# Substitutions in a minibinder against a Levilactobacillus TetR-type protein

The target is an HTH tetR-type domain-containing protein from Levilactobacillus.

Target sequence: MDRRTLKTQRLIKDTLLQLLQRKPLHKITVSEITQIANIGRGTFYVHYPDVDSLYDQIINEAIDNLTELFDQTYPSGAGNADFVALFRAVTQYLTANATLFCVLLQNQKSGKVIRQIKNLFAQRIMTERQFDPNDPEIQVTVTFTIAGAIGALTDWLTGDLDVSADQLAQIIDKILAKF

Starting binder sequence: SVSERMEELLDKLEREKNRGASPEELYDIARNFFFKELEDGEDLSKQELFFLLLLFIIFKFFFIFFGGKDR

A model of the two together, with the target as the first chain:
């Protein structure tokens, strides 16, 4: 294992995440990243061909980590009463990486991230409840509820929904109780 | 912090699960926790409230789809 390579990749990724808190992905250049990280442009290009590829790898790693959490915490046949253990694992991962997920859910490629998270959850729901994965009512219900909930959350965050956080939670709870 | 608040909830949920609480009872505990934190959230930033909202919705999905209820 090359520890210098892992440290350099971490530095580049952390620099991009810091910049994404202030400006959109398309406004970020390799020069900005390398200047802040105090590395040469050649060093960046050893690891990544461009900023978009770096960002795509950050997304893919986040999805891979979530997939691994599901596999390790809630293996098939574990029983429904253990959803608390799954919730603990997911909560601890998300809170330890809160900046990453806030950036991923609010950035230019958030639709891709949302779709990949939806697909991960949908596959687990279908498998663990032994639902027919081709049942259109189940497919539409899962897709609709995830997309609707995330859409309401992001609209609330941007100010497009003028409700309190408490009101939003109570309304979403009531909506989701029908499913 | 949100992390510390969540650890308190997670510890309570695990204790109650080990004492035989039903999925519905566990959901009621978590829902009351989230609604209280969101109602009293004047000390929380908007991003902290967003993250609590996200975690509540995730818990609701886990309860609906993994909570053991017959369909």
């Amino acid at each position: 294992m090359d520890r210098r390579t892992l440290k350099t990749q971490r530095l580049i990724k952390d620099t991009l995440l810091q910049l994404l808190q202030r400006k959109p992905l398309h406004k970020i250049t390799v020069s900005e990243i390398t200047q802040i990280a105090n590395i040469g442009r050649g060093t960046f290009y050893v690891h990544y061909p461009d900023v978009d590829s770096l960002y795509d790898q950050i997304i893919n790693e986040a999805i891979d980590n979530l997939t691994e959490l599901f596999d390790q915490t809630y293996p098939s046949g574990a029983g429904n009463a253990d959803f608390v253990a799954l919730f603990r694992a997911v909560t601890q991962y998300l809170t330890a990486n809160a900046t990453l997920f806030c950036v991923l859910l609010q950035n230019q490629k958030s639709g891709k991230v949302i779709r990949q998270i939806k697909n991960l959850f949908a596959q687990r729901i279908m498998t663990e409840r032994q639902f027919d994965p081709n049942d259109p009512e189940i497919q539409v219900t899962v897709t609709f509820t995830i997309a609707g909930a995330i859409g309401a959350l992001t609209d609330w965050l941007t100010g497009d929904l003028d409700v309190s956080a408490d009101q939003l939670a109570q309304i979403i709870d009531k909506i989701l109780a029908k499913f | 912090s949100v992390s510390e608040r969540m650890e308190e909830l997670l510890d309570k949920l695990e204790r109650e699960k080990n004492r035989g609480a039903s999925p519905e009872e566990l959901y009621d505990i978590a829902r009351n926790f989230f609604f209280k934190e969101l109602e009293d959230g004047e000390d929380l930033s908007k991003q902290e409230l967003f993250f609590l909202l996200l975690l509540f919705i995730i818990f609701k999905f886990f309860f609906i789809f993994f909570g053991g209820k017959d369909r």

All structures and binding effects described here are predicted by computer, not measured in the laboratory.

## 1. D70->N

The D70->N variant is predicted to bind about as well as the parent sequence, the best design so far. Binder D70, in the C-terminal tail, only grazes target R129, and asparagine makes no lasting contact. The negative charge seems dispensable, and the parent sequence stays.

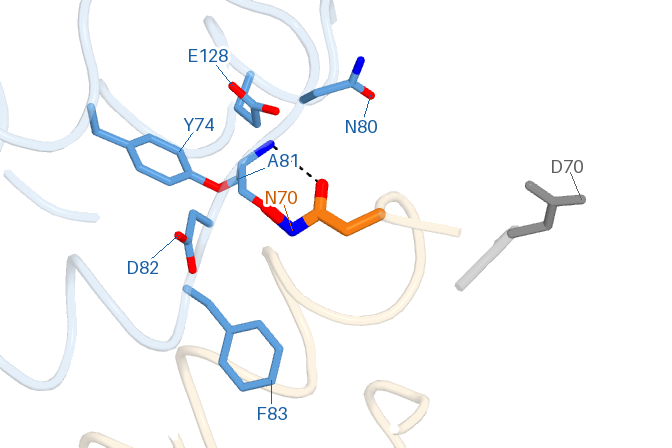
D70->N near target Y74, F83 and E128, with the old binder overlaid on the new pose, the old side chain gray, the new one orange and target residues blue. These views use one predicted model apiece and draw its polar contacts as dashes; the description keeps to bonds found in a majority of the models.

## 2. R71->K

With R71->K, predicted affinity stays where it was. The binder's terminal arginine brushes target R129, F131 and I138, while lysine finds no steady partner. Such glancing contacts apparently count for little, and R71 is retained.

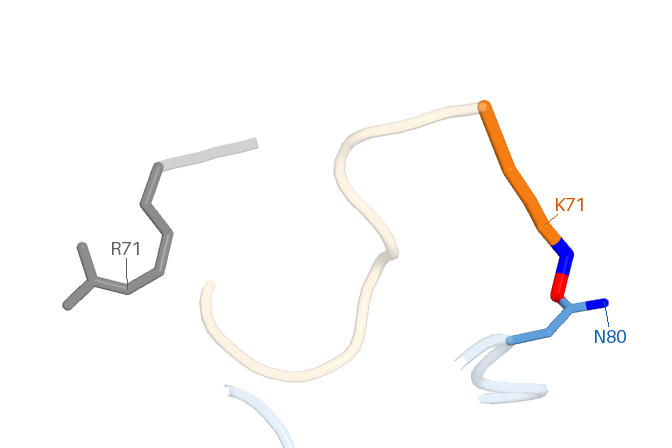
R71->K with target N80, the old binder overlaid on the new pose.

## 3. D70->E

In the presence of D70->E, modelled binding appears unaffected. Glutamate is one carbon longer than aspartate and forms a salt bridge with target R129. An ion pair on a probably mobile tail may gain little over contact with water. The substitution is not kept.

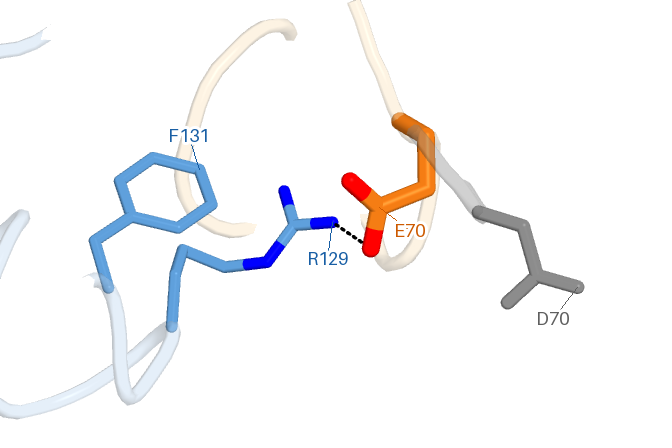
D70->E with target R129 and F131.

## 4. F56->L + K60->L

Introduced together, F56->L + K60->L are a predicted setback for binding. Both lie in the binder's third helix. Leucine at 56 keeps the contact with target A169 but loses D173. Leucine at 60 still meets target L176, but replaces a salt bridge to D173 with nonpolar packing. Leaving that carboxylate without its partner plausibly costs affinity, though the smaller side chain at 56 could also matter. Both are discarded.

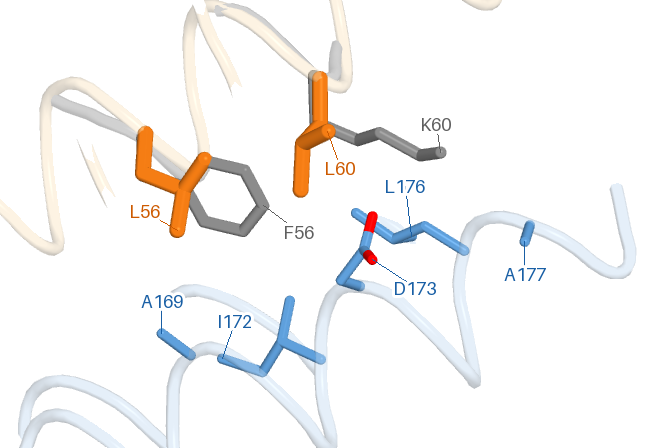
F56->L + K60->L with target A169, D173 and L176.

## 5. E39->Q

Carrying E39->Q, the binder is predicted to be no different in strength from the parent sequence. Either side chain, in the binder's second helix, rests against target D166. Removing a negative charge beside an aspartate could help in principle, but this contact seems too peripheral. E39 stays.

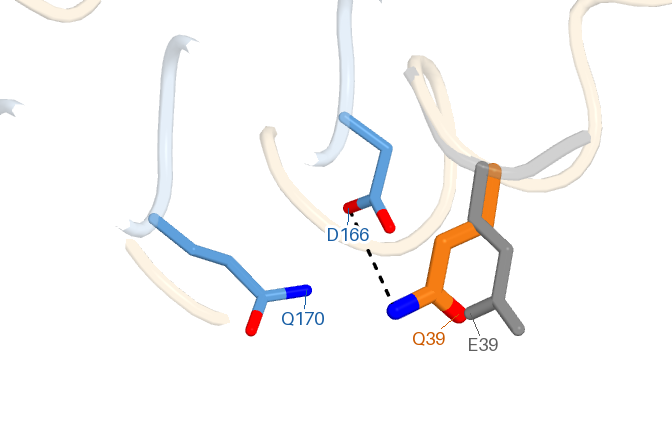
E39->Q with target D166 and Q170.

## 6. F66->L

Predicted affinity for F66->L is improved. At the end of the binder's third helix, phenylalanine lies against target Y74, L86, R124, I125 and E128. Leucine keeps Y74 and I125, reaches F121 and adds a backbone hydrogen bond with Y74. The smaller, more flexible side chain may fit this partly hydrophobic site more comfortably. This design becomes the parent sequence.

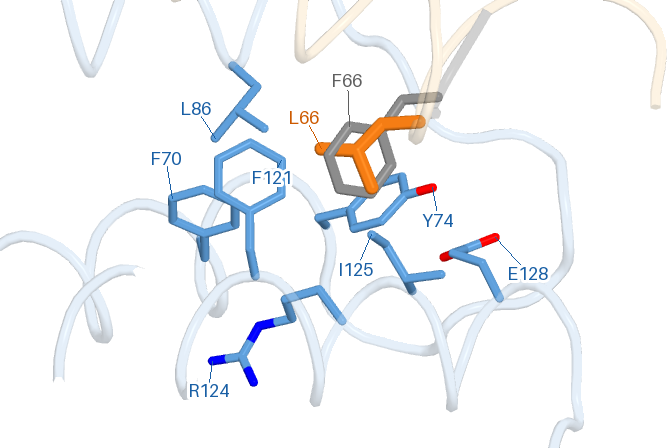
F66->L with target Y74, L86, F121 and I125.

## 7. F61->L + F65->W

The F61->L + F65->W variant is predicted to bind more avidly than the parent sequence. In the binder's third helix, leucine at 61 keeps target T145, I146 and L176 but gives up F121, which binder I58 now touches. At 65, phenylalanine meets target I125 and T141. Tryptophan extends this to F131, V142 and T145, and makes a hydrogen bond to T145 and a backbone one with R129.

An indole offers both a broad nonpolar face and a hydrogen-bond donor, which should suit a site mixing hydrophobic residues and threonines. The two substitutions cannot be credited separately, and both are carried forward.

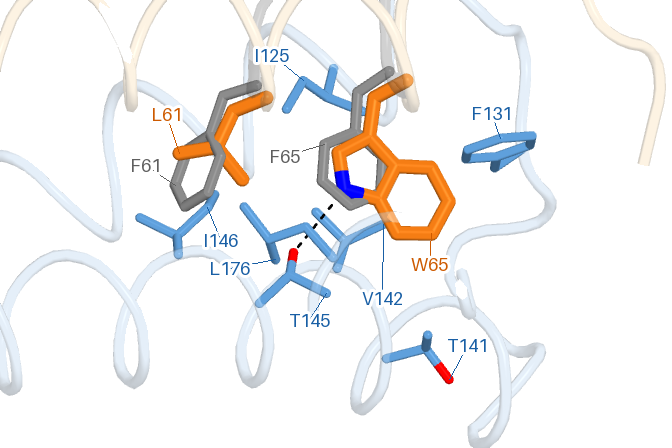
F61->L + F65->W with target I125, F131, T145, I146 and L176.

## 8. L53->Y + K60->E

With L53->Y + K60->E, predicted affinity falls sharply. Binder L53 nestles among target L153, W156, A165, L168 and A169. Tyrosine hydrogen-bonds to the L168 backbone but loses W156 and A165, suggesting a poor fit. Meanwhile, glutamate at 60 turns the salt bridge with target D173 into a meeting of like charges. Either change could be costly, and neither is kept.

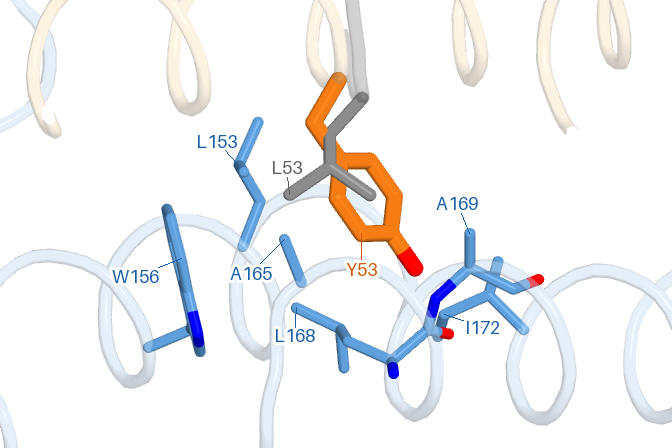
L53->Y with target L153, W156, A165 and L168.

## 9. R31->W + L54->V

In the presence of R31->W + L54->V, modelled binding appears greatly diminished. R31, in the binder's second helix, hardly reaches target D173, whereas tryptophan lies against A169 and D173. Valine at 54 exchanges leucine's contacts with target L94 and L153 for I150. The binder shifts, and its E14 loses a salt bridge to target R88. Added bulk at 31, reduced reach at 54, or both may unseat it. The parent sequence stands.

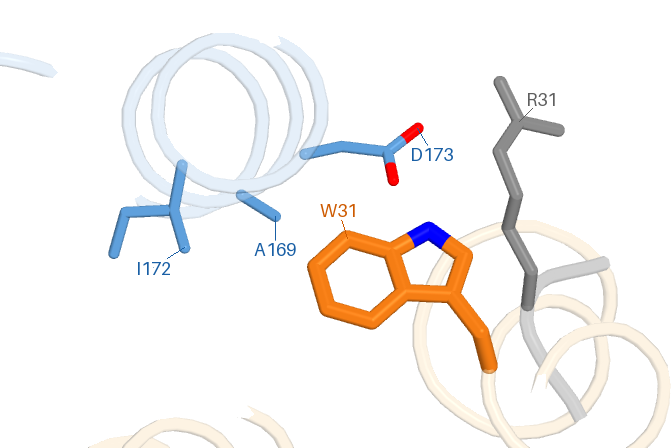
R31->W with target A169, I172 and D173.

## 10. F35->L + I57->V

Introduced into this binder, F35->L + I57->V are predicted to be neutral for binding. Leucine at 35 keeps target A169 and Q170 but loses D173. Valine at 57 keeps target L153 and I172 but loses A149. Modest trimming seems tolerable here, perhaps because the main hydrophobic contacts survive. Neither is adopted.

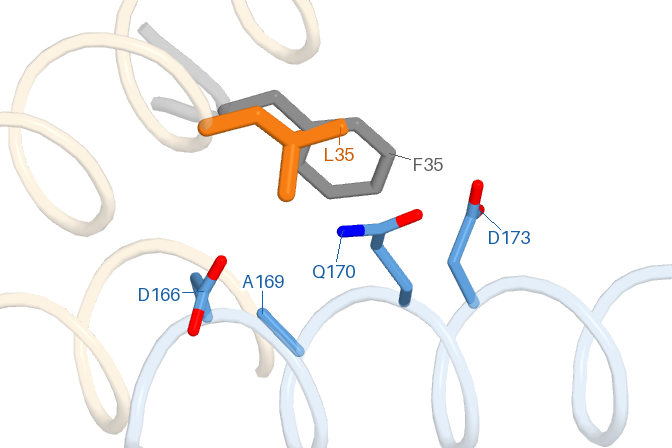
F35->L with target A169, Q170 and D173.

## 11. L10->T

Carrying L10->T, the binder probably binds no differently from the parent sequence. Threonine, in the binder's first helix, loses target T91 but preserves the packing on F87 and R88 and the backbone hydrogen bond with R88. A full-length leucine seems unnecessary, though L10 stays.

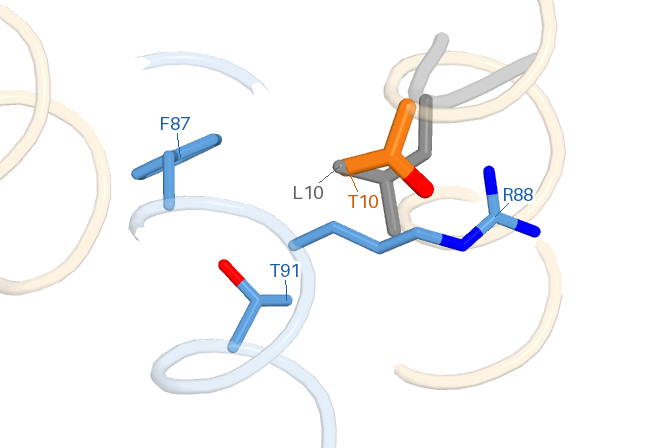
L10->T with target F87, R88 and T91.

## 12. I58->G

Predicted affinity for I58->G is compromised. Binder I58 fills the space between target F87, V90 and F121, and glycine holds none of these contacts. It probably leaves a hydrophobic cavity and may also loosen the third helix, since glycine favors helices poorly. I58 is retained.

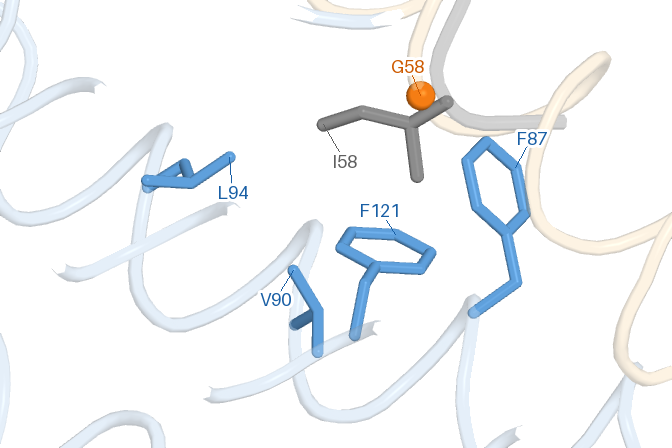
I58->G with target F87, V90 and F121.

## 13. F35->W + E39->S

The F35->W + E39->S variant is expected to bind about as well as the parent sequence. Tryptophan covers the same target residues as phenylalanine: A169, Q170 and D173. Serine hydrogen-bonds to target D166, which glutamate now only skims. This edge of the interface seems indifferent to the extra bulk and the new bond, and the pair is set aside.

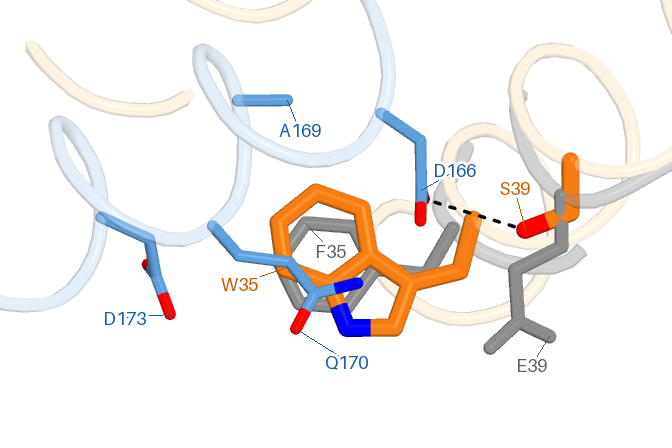
F35->W + E39->S with target D166, A169, Q170 and D173.

## 14. F51->M + F63->Y

With F51->M + F63->Y, predicted affinity rises. Both are in the binder's third helix. Methionine keeps phenylalanine's contacts with target L94 and A98 and adds T95. Tyrosine at 63 just brushes target F83, where phenylalanine had no steady contact. Nearby, binder F50 gains target F101, and binder L55 gains target L94. Flexible methionine may let this region settle closer, but tyrosine could contribute too. Both enter the parent sequence.

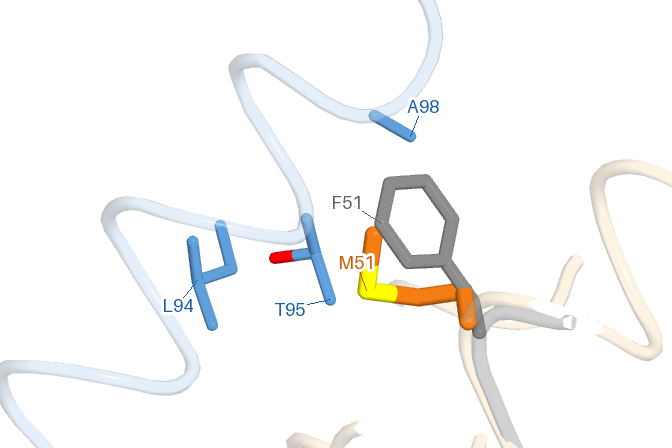
F51->M with target L94, T95 and A98.

## 15. L53->K + L55->N

In the presence of L53->K + L55->N, predicted binding appears severely diminished. Lysine at 53 abandons most of leucine's pocket, touching only target W156 and L157. Asparagine at 55 barely reaches target F87, T91 and L94, against which leucine sits snugly. Burying charged or polar groups costs hydration that these largely nonpolar surfaces probably cannot repay. Both substitutions are discarded.

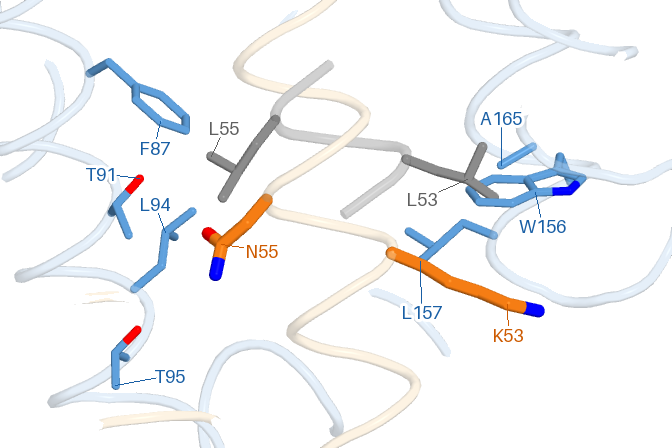
L53->K + L55->N with target F87, T91, L94, W156 and L157.

## 16. Y27->H + E39->K

Introduced together, Y27->H + E39->K are a neutral change for predicted binding. Histidine, in the binder's second helix, loses tyrosine's hydrogen bond to target D173, which may matter little while binder K60 is available as a partner. Lysine at 39 only skims target D166, forming no salt bridge despite the opposite charge. Neither is kept.

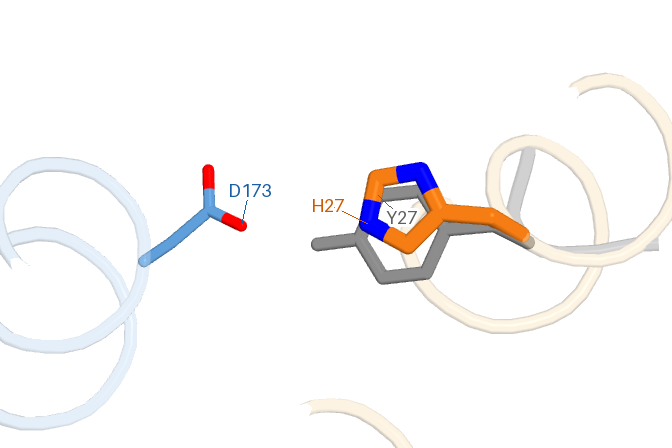
Y27->H with target D173.

## 17. E39->K + K46->H

Carrying E39->K + K46->H, the binder is expected to match the parent sequence in strength. Lysine at 39 again hardly engages target D166. Histidine at 46, near the start of the third helix, loses packing on target L157 but preserves the W156 contact and the hydrogen bond to the L157 backbone, which may suffice. The parent sequence is unchanged.

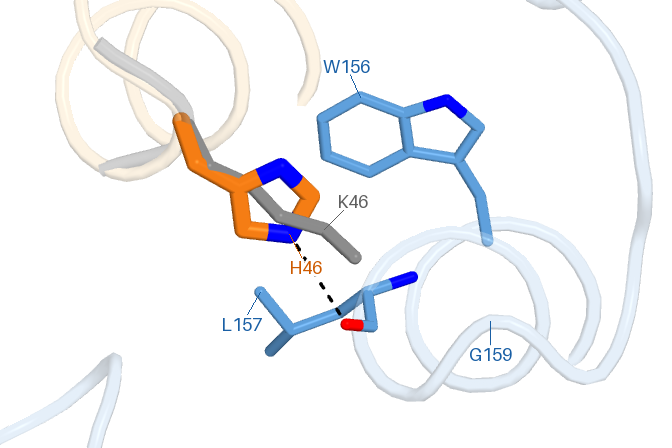
K46->H with target W156, L157 and G159.

## What the predictions favor

The best design is design 14, carrying F51->M + F61->L + F63->Y + F65->W + F66->L. It is predicted to bind far better than the starting binder, with a confidently modelled interface.

Final binder sequence: SVSERMEELLDKLEREKNRGASPEELYDIARNFFFKELEDGEDLSKQELFMLLLLFIIFKLFYIWLGGKDR

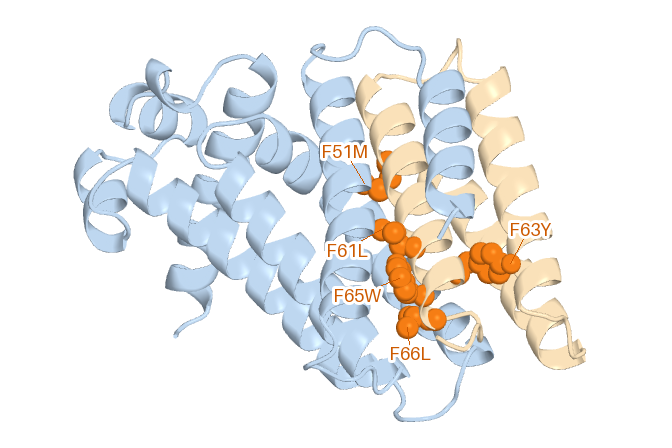
The final complex, with the target pale blue, the binder pale orange and side chains that differ from the start as orange spheres.

The predictions favor a closely fitted hydrophobic face on the binder's third helix. Binder I58 fills the site at target F87, V90 and F121, while binder L53, L54 and L55 cover the surface around target L94, L153 and W156. Aliphatic side chains of about this size appear best, although only position 58 is tested alone. Shape seems to matter more than bulk: leucine is preferred to phenylalanine at 66, as are the pairs L61 with W65 and M51 with Y63.

Among polar contacts, the predictions favor keeping binder K60 opposite target D173, since both designs that replace it lose ground, each alongside another substitution. Binder positions 10, 27, 35, 39, 46, 57, 70 and 71 tolerate the substitutions tried, and new polar bonds at 39 and 70 bring no predicted gain. The changes to avoid are glycine at 58 and, on the evidence of paired substitutions, tyrosine or lysine at 53, asparagine at 55, a negative charge at 60, and tryptophan at 31 combined with a shorter side chain at 54.